Biochemist: The target is a plastocyanin/azurin family copper-binding protein from Acetobacteraceae: MRGPIVRLSPGLFLALLPAAATPSVVVPPAVAVDIADFAFGPAEIAVAPGTTIVWTNRDDIPHDVVAADAPRAFRSAPLDTDERFAFRFDREGRFPYYCSLHSRMQGVVVVR

The starting binder is: QRRRLKSWKQFEAAGREAIVLVYKQGTAELVIFNDDGDNIHVFFDVEGLDDDTIMEKAIQIVLLNQ

Backbone model:
Amino acid sequence: MRGPIVRLSPGLFLALLPAAATPSVVVPPAVAVDIADFAFGPAEIAVAPGTTIVWTNRDDIPHDVVAADAPRAFRSAPLDTDERFAFRFDREGRFPYYCSLHSRMQGVVVVR
Amino acid sequence: QRRRLKSWKQFEAAGREAIVLVYKQGTAELVIFNDDGDNIHVFFDVEGLDDDTIMEKAIQIVLLNQ
């Protein structure tokens, strides 16, 4: 003999969860910037909003990637050789940055 | 190949910001930050030293560069 069936009240609207997550958006490919010879290559780069930039250290000493303006939108740890740092730029604007270990190493991301 | 980063620590001593980068080959690099961006870089031997001794050496170097 089967036990009683418990039914949810049809009046409980909170039992309906919102639809699944938003549809997938095609993410633009990552854009590369090399850190080599104590420089960012290229030093100035223009990208569309939603672009991810990946910095790769090619030097045999550490470098980092630090936003120049306050409040800092990004700050990497020290990157050893072949280590990488990635950041996605969602807002239009100019984003100057530098290596804090070697502060004459400067670059800018232009998002437009 | 050369300097493989083992660990790092940012710190302040005598009102100066610095970072010590410890390499697996037994060398450390101390970077003392300057306001004008012309940082001081000091390399010293840390082979066989523990972290506390490395930090004591780094702090002393900052104090000597006032």
């Amino acid at each position: 003999m089967r036990g009683p069936i418990v039914r949810l009240s049809p009046g409980l609207f909170l039992a309906l969860l919102p639809a699944a997550a938003t549809p997938s958006v095609v993410v633009p490919p990552a854009v590369a910037v090399d850190i080599a010879d104590f420089a960012f290559g290229p030093a100035e780069i223009a990208v569309a909003p939603g672009t991810t930039i990946v910095w790769t250290n090619r030097d045999d000493i550490p470098h980092d990637v630090v936003a120049a303006d306050a409040p800092r939108a990004f700050r990497s740890a020290p990157l050893d050789t072949d280590e990488r740092f990635a950041f996605r730029f969602d807002r239009e604007g100019r984003f100057p940055y530098y290596c804090s270990l070697h502060s004459r190493m400067q670059g800018v991301v232009v998002v437009r | 190949q050369r300097r493989r980063l083992k660990s790092w620590k940012q710190f302040e001593a005598a009102g100066r910001e610095a970072i010590v980068l410890v390499y697996k080959q037994g060398t450390a690099e101390l970077v003392i930050f300057n306001d004008d961006g012309d940082n001081i870089h000091v390399f010293f031997d840390v082979e066989g030293l523990d972290d506390d001794t490395i930090m004591e050496k780094a702090i002393q170097i900052v104090l000597l560069n006032q």

Structural biologist: All structures and binding outcomes here are computed, and none comes from an assay.

Biochemist: Binder Arg4 grazes target Asp80, and binder Tyr23 rests on target Pro62. Which way does Arg4→Phe/Tyr23→Leu move binding?

Structural biologist: Sharply downward, with no reliable pose predicted. Losing a positive charge near an acid or a ring against proline could each hurt.

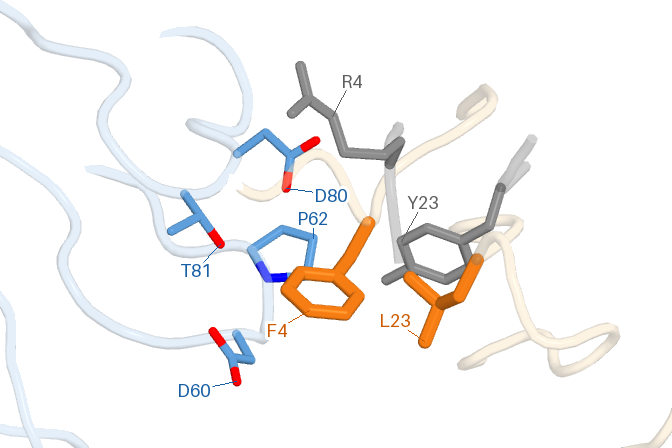
Arg4→Phe/Tyr23→Leu near target Pro62 and Asp80, with old side chains gray, new ones orange and target residues blue. In every panel, a dashed line is a polar contact in that particular model; the text follows the consensus of the predictions, so the two can differ.

Biochemist: Binder Arg3 lies against target Ile61. If I introduce Arg3→Val, does binding go down?

Structural biologist: No, the prediction holds about steady. Valine's backbone hydrogen-bonds to that of target Asp60, so the long side chain seems dispensable. The parent sequence stays.

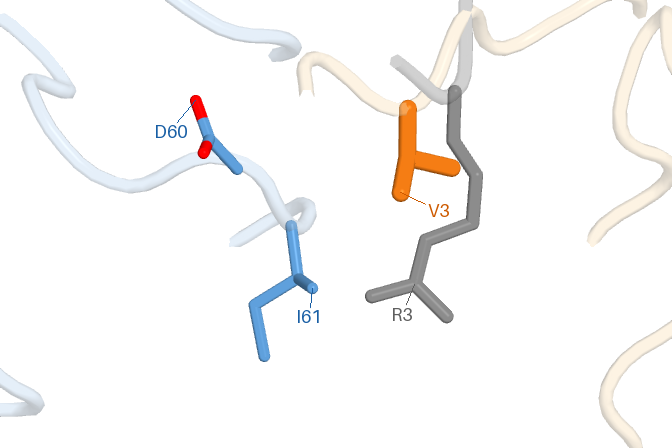
Arg3→Val beside target Asp60 and Ile61.

Biochemist: Binder Asp38 brushes target Ser103 and Arg104, while Asn39 hydrogen-bonds to the target backbone at Ser100 and Leu101. True or false: Asp38→Tyr/Asn39→Thr would outperform the parent sequence.

Structural biologist: False, it is predicted to do far worse, without a dependable pose. Threonine may be too short for those bonds, though the lost acid could also matter.

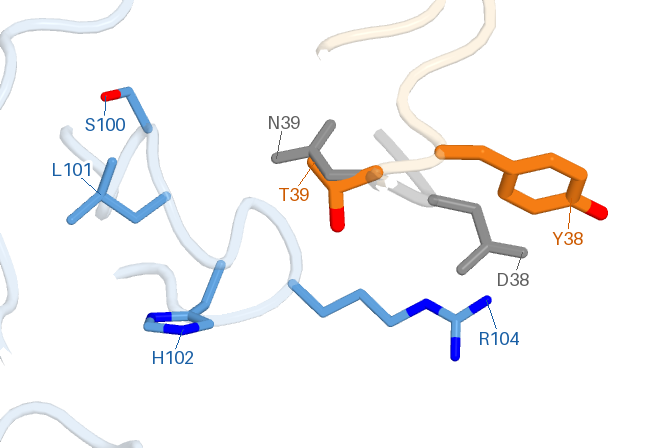
Asp38→Tyr/Asn39→Thr laid onto the parent's pose, near target Ser100, Leu101 and Arg104.

Biochemist: Binder Leu5 touches target Asp80 and bonds to it through the backbone; Val31 skims target Leu101. Where does Leu5→Pro/Val31→Ala take binding?

Structural biologist: Far down in the prediction, with no convincing placement. Proline cannot donate a backbone hydrogen bond and alanine offers less nonpolar surface; either might be responsible.

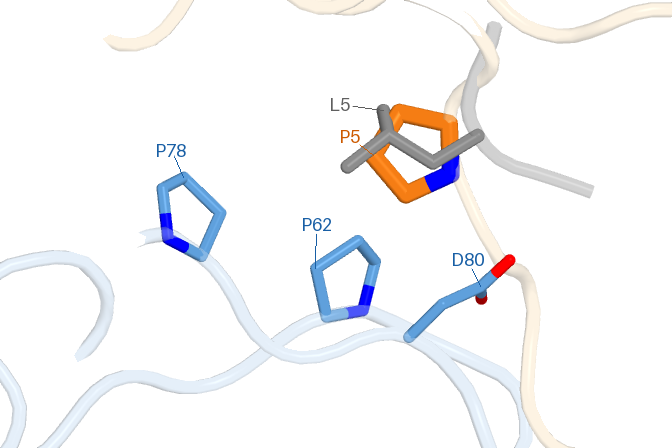
Leu5→Pro laid onto the parent's pose, near target Pro78 and Asp80.

Biochemist: Binder Ile19 only just reaches target Pro78 and Leu101. Does Ile19→Tyr weaken binding?

Structural biologist: No, predicted binding is about level. Tyrosine packs against both and hydrogen-bonds to target Arg75, but binder Phe33 leaves Leu101. The gains and losses may cancel, and Ile19 stays.

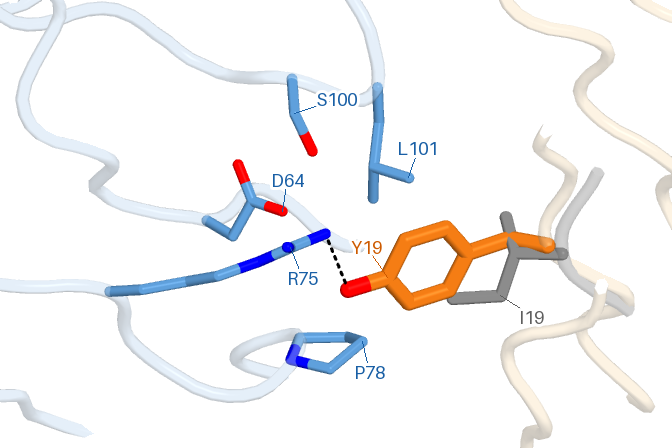
Ile19→Tyr among target Arg75, Pro78 and Leu101.

Biochemist: Binder Arg2 leans on target Asp60, and Phe33 on target Ser100 and Leu101. True or false: Arg2→Trp/Phe33→Glu beats the parent sequence.

Structural biologist: True, as predicted, and it becomes the parent sequence. Trp2 finds no lasting partner, while Glu33 hydrogen-bonds to target Tyr98. Binder Leu21 and Val31 now pack on Leu101, and Asp38 forms a salt bridge with target Arg104. Those contacts plausibly help, but neither mutation is tested alone.

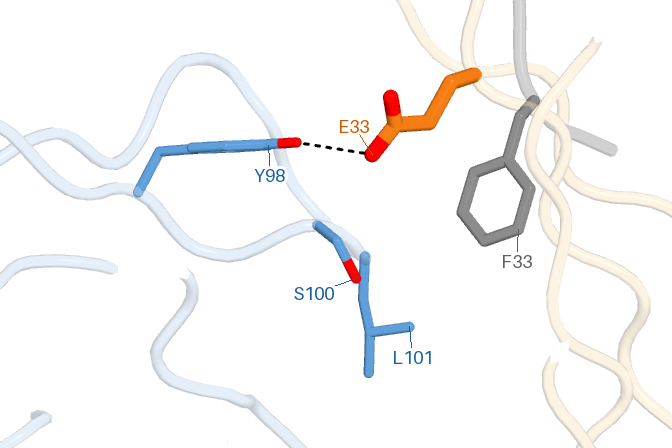
Phe33→Glu beside target Tyr98, Ser100 and Leu101.

Biochemist: With binder Val31 against target Leu101, what does Val31→Gln do?

Structural biologist: Predicted binding falls steeply, and the pose becomes uncertain. A longer, polar amide probably suits the greasy leucine poorly.

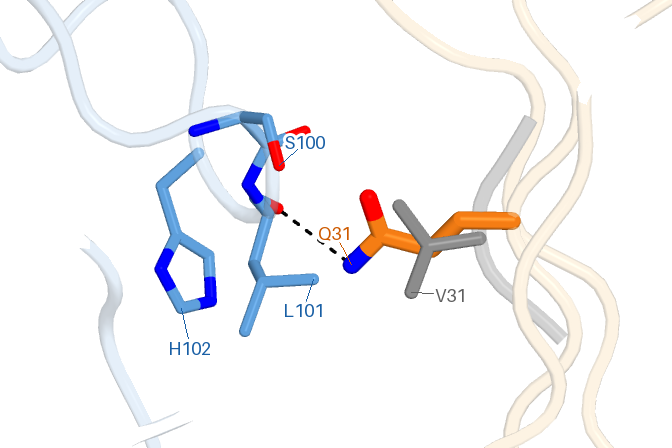
Val31→Gln near target Leu101 and His102.

Biochemist: Binder Gln10 lies along target Arg75 and hydrogen-bonds to it. Does binding drop with Gln10→Tyr?

Structural biologist: No, it is predicted to rise, and Tyr10 is carried forward. It packs on target Arg75 and Pro78 and hydrogen-bonds to Asp64 and the Ser76 backbone. A ring tipped with a hydroxyl seems to suit this mixed polar and nonpolar patch.

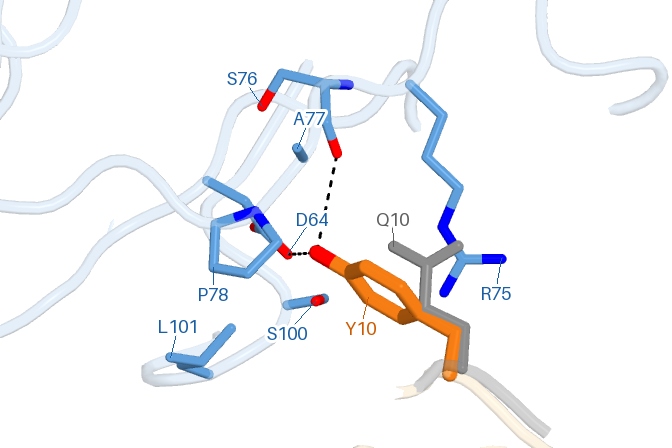
Gln10→Tyr among target Asp64, Arg75, Ser76 and Pro78.

Biochemist: Binder Arg4 now forms a salt bridge with target Asp80. Leu5 keeps its backbone bond there and packs on Asp80 and Pro78. True or false: Arg4→Ile/Leu5→Glu does better.

Structural biologist: False, it is predicted to be far weaker. Ile4 takes over the backbone bond and touches target Pro62, Pro78 and Asp80, but Glu5 has no stable contact, and binder Leu21 trades Leu101 for Pro62. Removing a positive charge and adding a negative one near Asp80 is probably unfavorable.

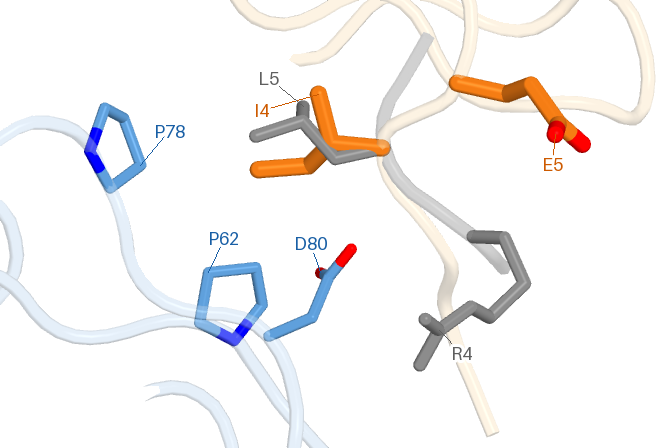
Arg4→Ile/Leu5→Glu near target Pro62, Pro78 and Asp80, with the old binder laid onto the new pose.

Biochemist: Binder Leu21 packs on target Pro78 and Leu101, and Tyr23 on Pro62. Up or down for Leu21→Phe/Tyr23→Ser?

Structural biologist: Far down, with no trustworthy complex predicted. Phenylalanine may crowd its site, or serine may leave Pro62 uncovered.

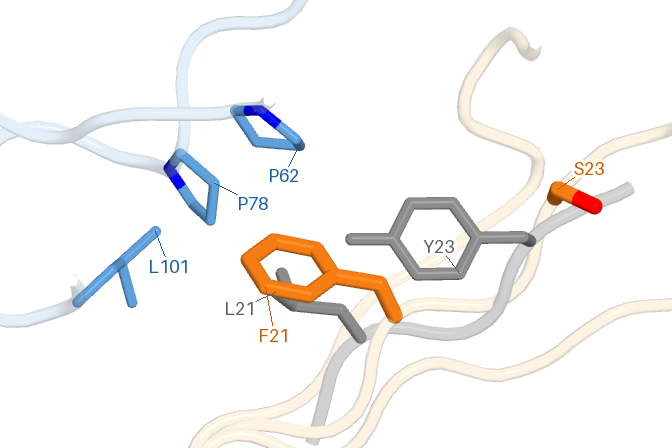
Leu21→Phe/Tyr23→Ser facing target Pro62, Pro78 and Leu101.

Biochemist: Binder Ile19 now sits against target Pro78 and Leu101. Does Ile19→Trp lower binding?

Structural biologist: Yes, the prediction drops. Tryptophan keeps both contacts and hydrogen-bonds to target Ser100, but binder Tyr10 loses Asp64, Ser76 and Pro78. The bulky ring seems to displace its neighbor.

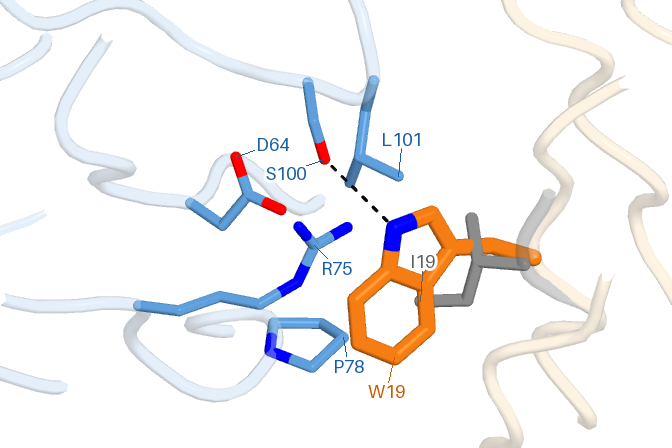
Ile19→Trp near target Pro78, Ser100 and Leu101.

Biochemist: Binder Trp8 covers target Ala77 and Pro78, and Tyr23 covers Pro62. True or false: Trp8→Phe/Tyr23→Phe comes out ahead.

Structural biologist: False, it is predicted to fall behind. Both phenylalanines keep the same partners, so the contacts don't explain the loss.

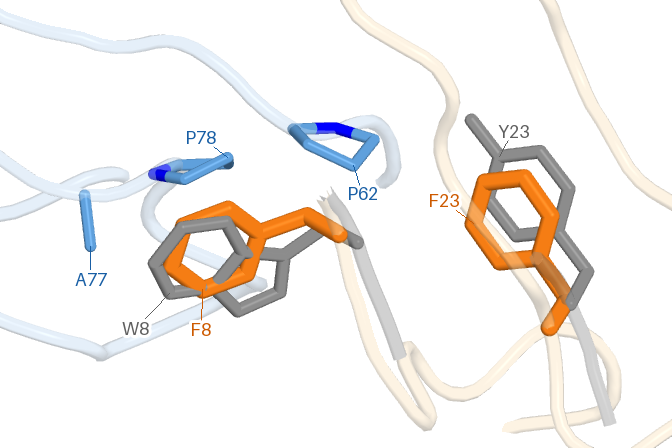
Trp8→Phe/Tyr23→Phe against target Pro62, Ala77 and Pro78.

Biochemist: Binder Leu21 and Val31 share target Leu101, with Leu21 also on Pro78. How does Leu21→Met/Val31→Trp shift binding?

Structural biologist: Strongly downward, and the predicted pose is unreliable. Tryptophan may overfill valine's space, though methionine could contribute.

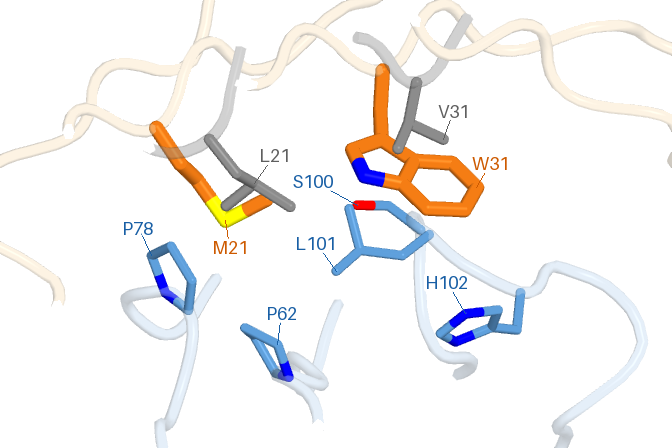
Leu21→Met/Val31→Trp around target Pro78 and Leu101.

Biochemist: Binder Ile19 touches target Pro78 and Leu101, whereas Glu47 has no regular partner. Does Ile19→Thr/Glu47→Lys reduce binding?

Structural biologist: No, predicted binding goes up, and both mutations join the parent sequence. Thr19 keeps only Leu101, and Lys47 stays out of steady contact. A smaller residue might give binder Tyr10 room, but the contacts don't show which mutation helps, or why.

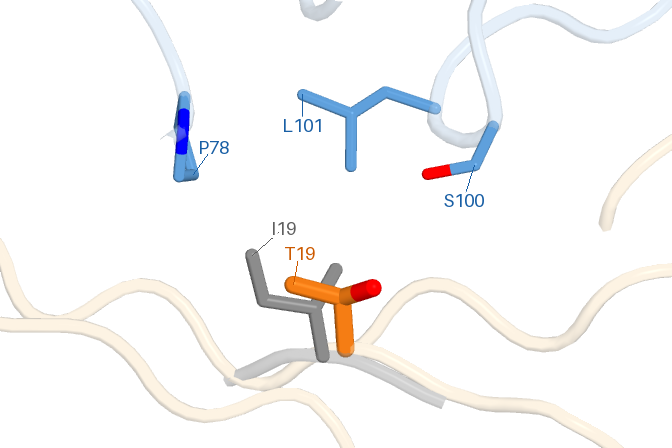
Ile19→Thr near target Pro78 and Leu101.

Biochemist: Binder Asn39 hydrogen-bonds to target Ser103 and the backbone of Ser100 and Leu101. True or false: Asn39→Ile improves on it.

Structural biologist: False, predicted binding weakens. Isoleucine packs along target Leu101, His102 and Ser103, but its side chain cannot hydrogen-bond. The binder also loses Asp38's salt bridge and Glu33's packing on Tyr98, suggesting that the amide anchors this region.

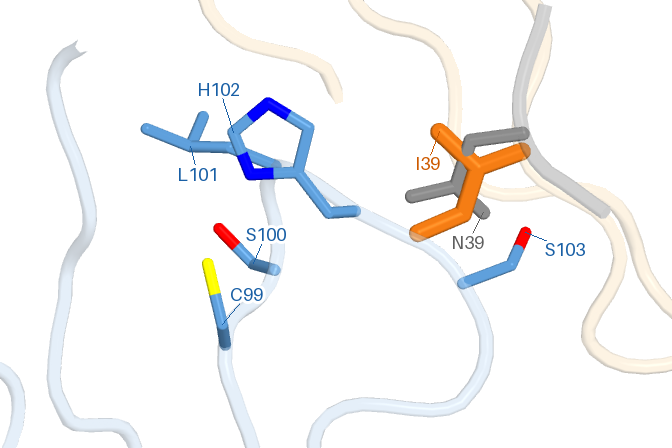
Asn39→Ile beside target Ser100, Leu101, His102 and Ser103.

Biochemist: Binder Leu21 spans target Pro78 and Leu101; Glu33 bonds to target Tyr98 and packs on it and Ser100. Which direction for Leu21→Ala/Glu33→Trp?

Structural biologist: Steeply down in the prediction. The pose shifts, Ala21 loses touch with the target, and Trp33 lies against Val66, Arg72, Arg75 and Ser100. Binder Tyr10 loses its hydrogen bonds. New contacts apparently cannot make up for the old ones.

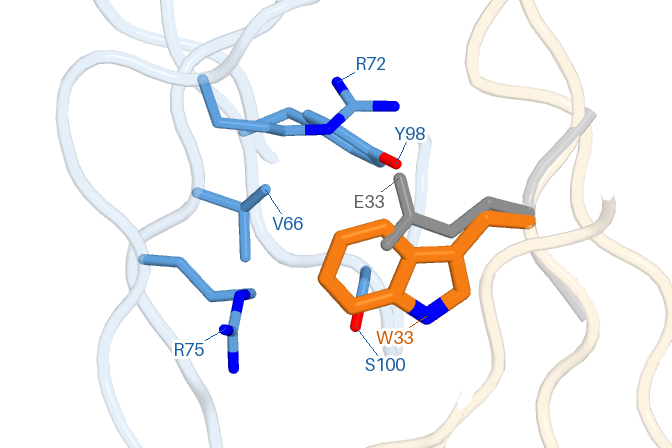
Glu33→Trp near target Arg72, Arg75 and Tyr98, with the old binder laid onto the new pose.

Biochemist: Binder Gln1 brushes target Thr81. Does binding go down with Gln1→Asp?

Structural biologist: Yes, predicted binding drops sharply, leaving no credible pose. So faint a contact doesn't explain that, though repulsion from target Asp60 or Asp80 is possible.

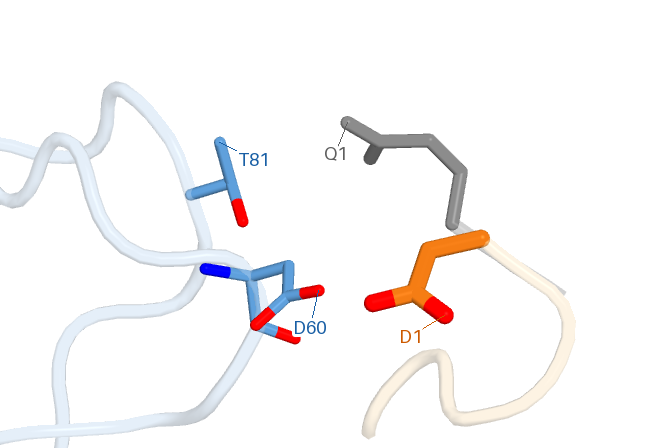
Gln1→Asp laid onto the parent's pose, near target Asp60 and Thr81.

Biochemist: Which design is best overall?

Structural biologist: The one carrying Arg2→Trp/Gln10→Tyr/Ile19→Thr/Phe33→Glu/Glu47→Lys, predicted to bind far better than the start, with a confidently modelled interface: QWRRLKSWKYFEAAGREATVLVYKQGTAELVIENDDGDNIHVFFDVKGLDDDTIMEKAIQIVLLNQ

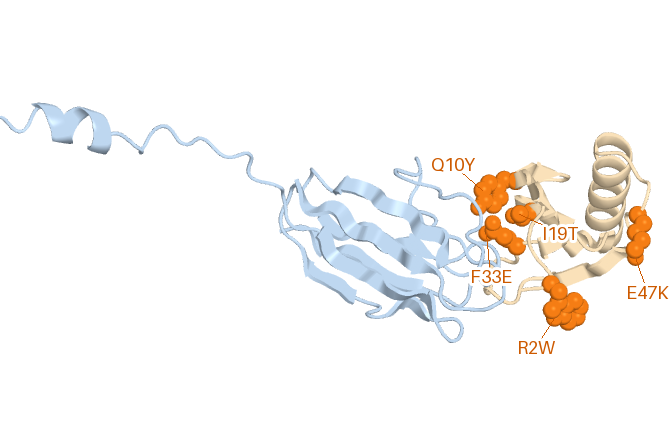
The final complex, with the target pale blue, the binder pale orange and side chains that differ from the start as orange spheres.

Biochemist: What does this target want from a binder?

Structural biologist: The predictions favor nonpolar cover for its exposed loops: binder Trp8 on Ala77 and Pro78, Tyr23 on Pro62, and Leu21, Val31 and a compact residue at 19 around Leu101. Tyrosine at binder position 10 adds both packing and hydrogen bonds, a gain seen from that mutation alone.

Around this patch, they favor matched polar groups. Binder Asn39 and His41 bond to the target backbone around Leu101, Glu33 to Tyr98, and Leu5's backbone to Asp80. Binder Glu17 pairs with target Arg72 and Arg75, and Asp38 with Arg104.

On the binder, they disfavor glutamine at 31, tryptophan at 19, isoleucine at 39 and added acids near the N-terminus. Variants replacing Trp8, Leu21 or Tyr23 also fare worse, though each carries a second mutation.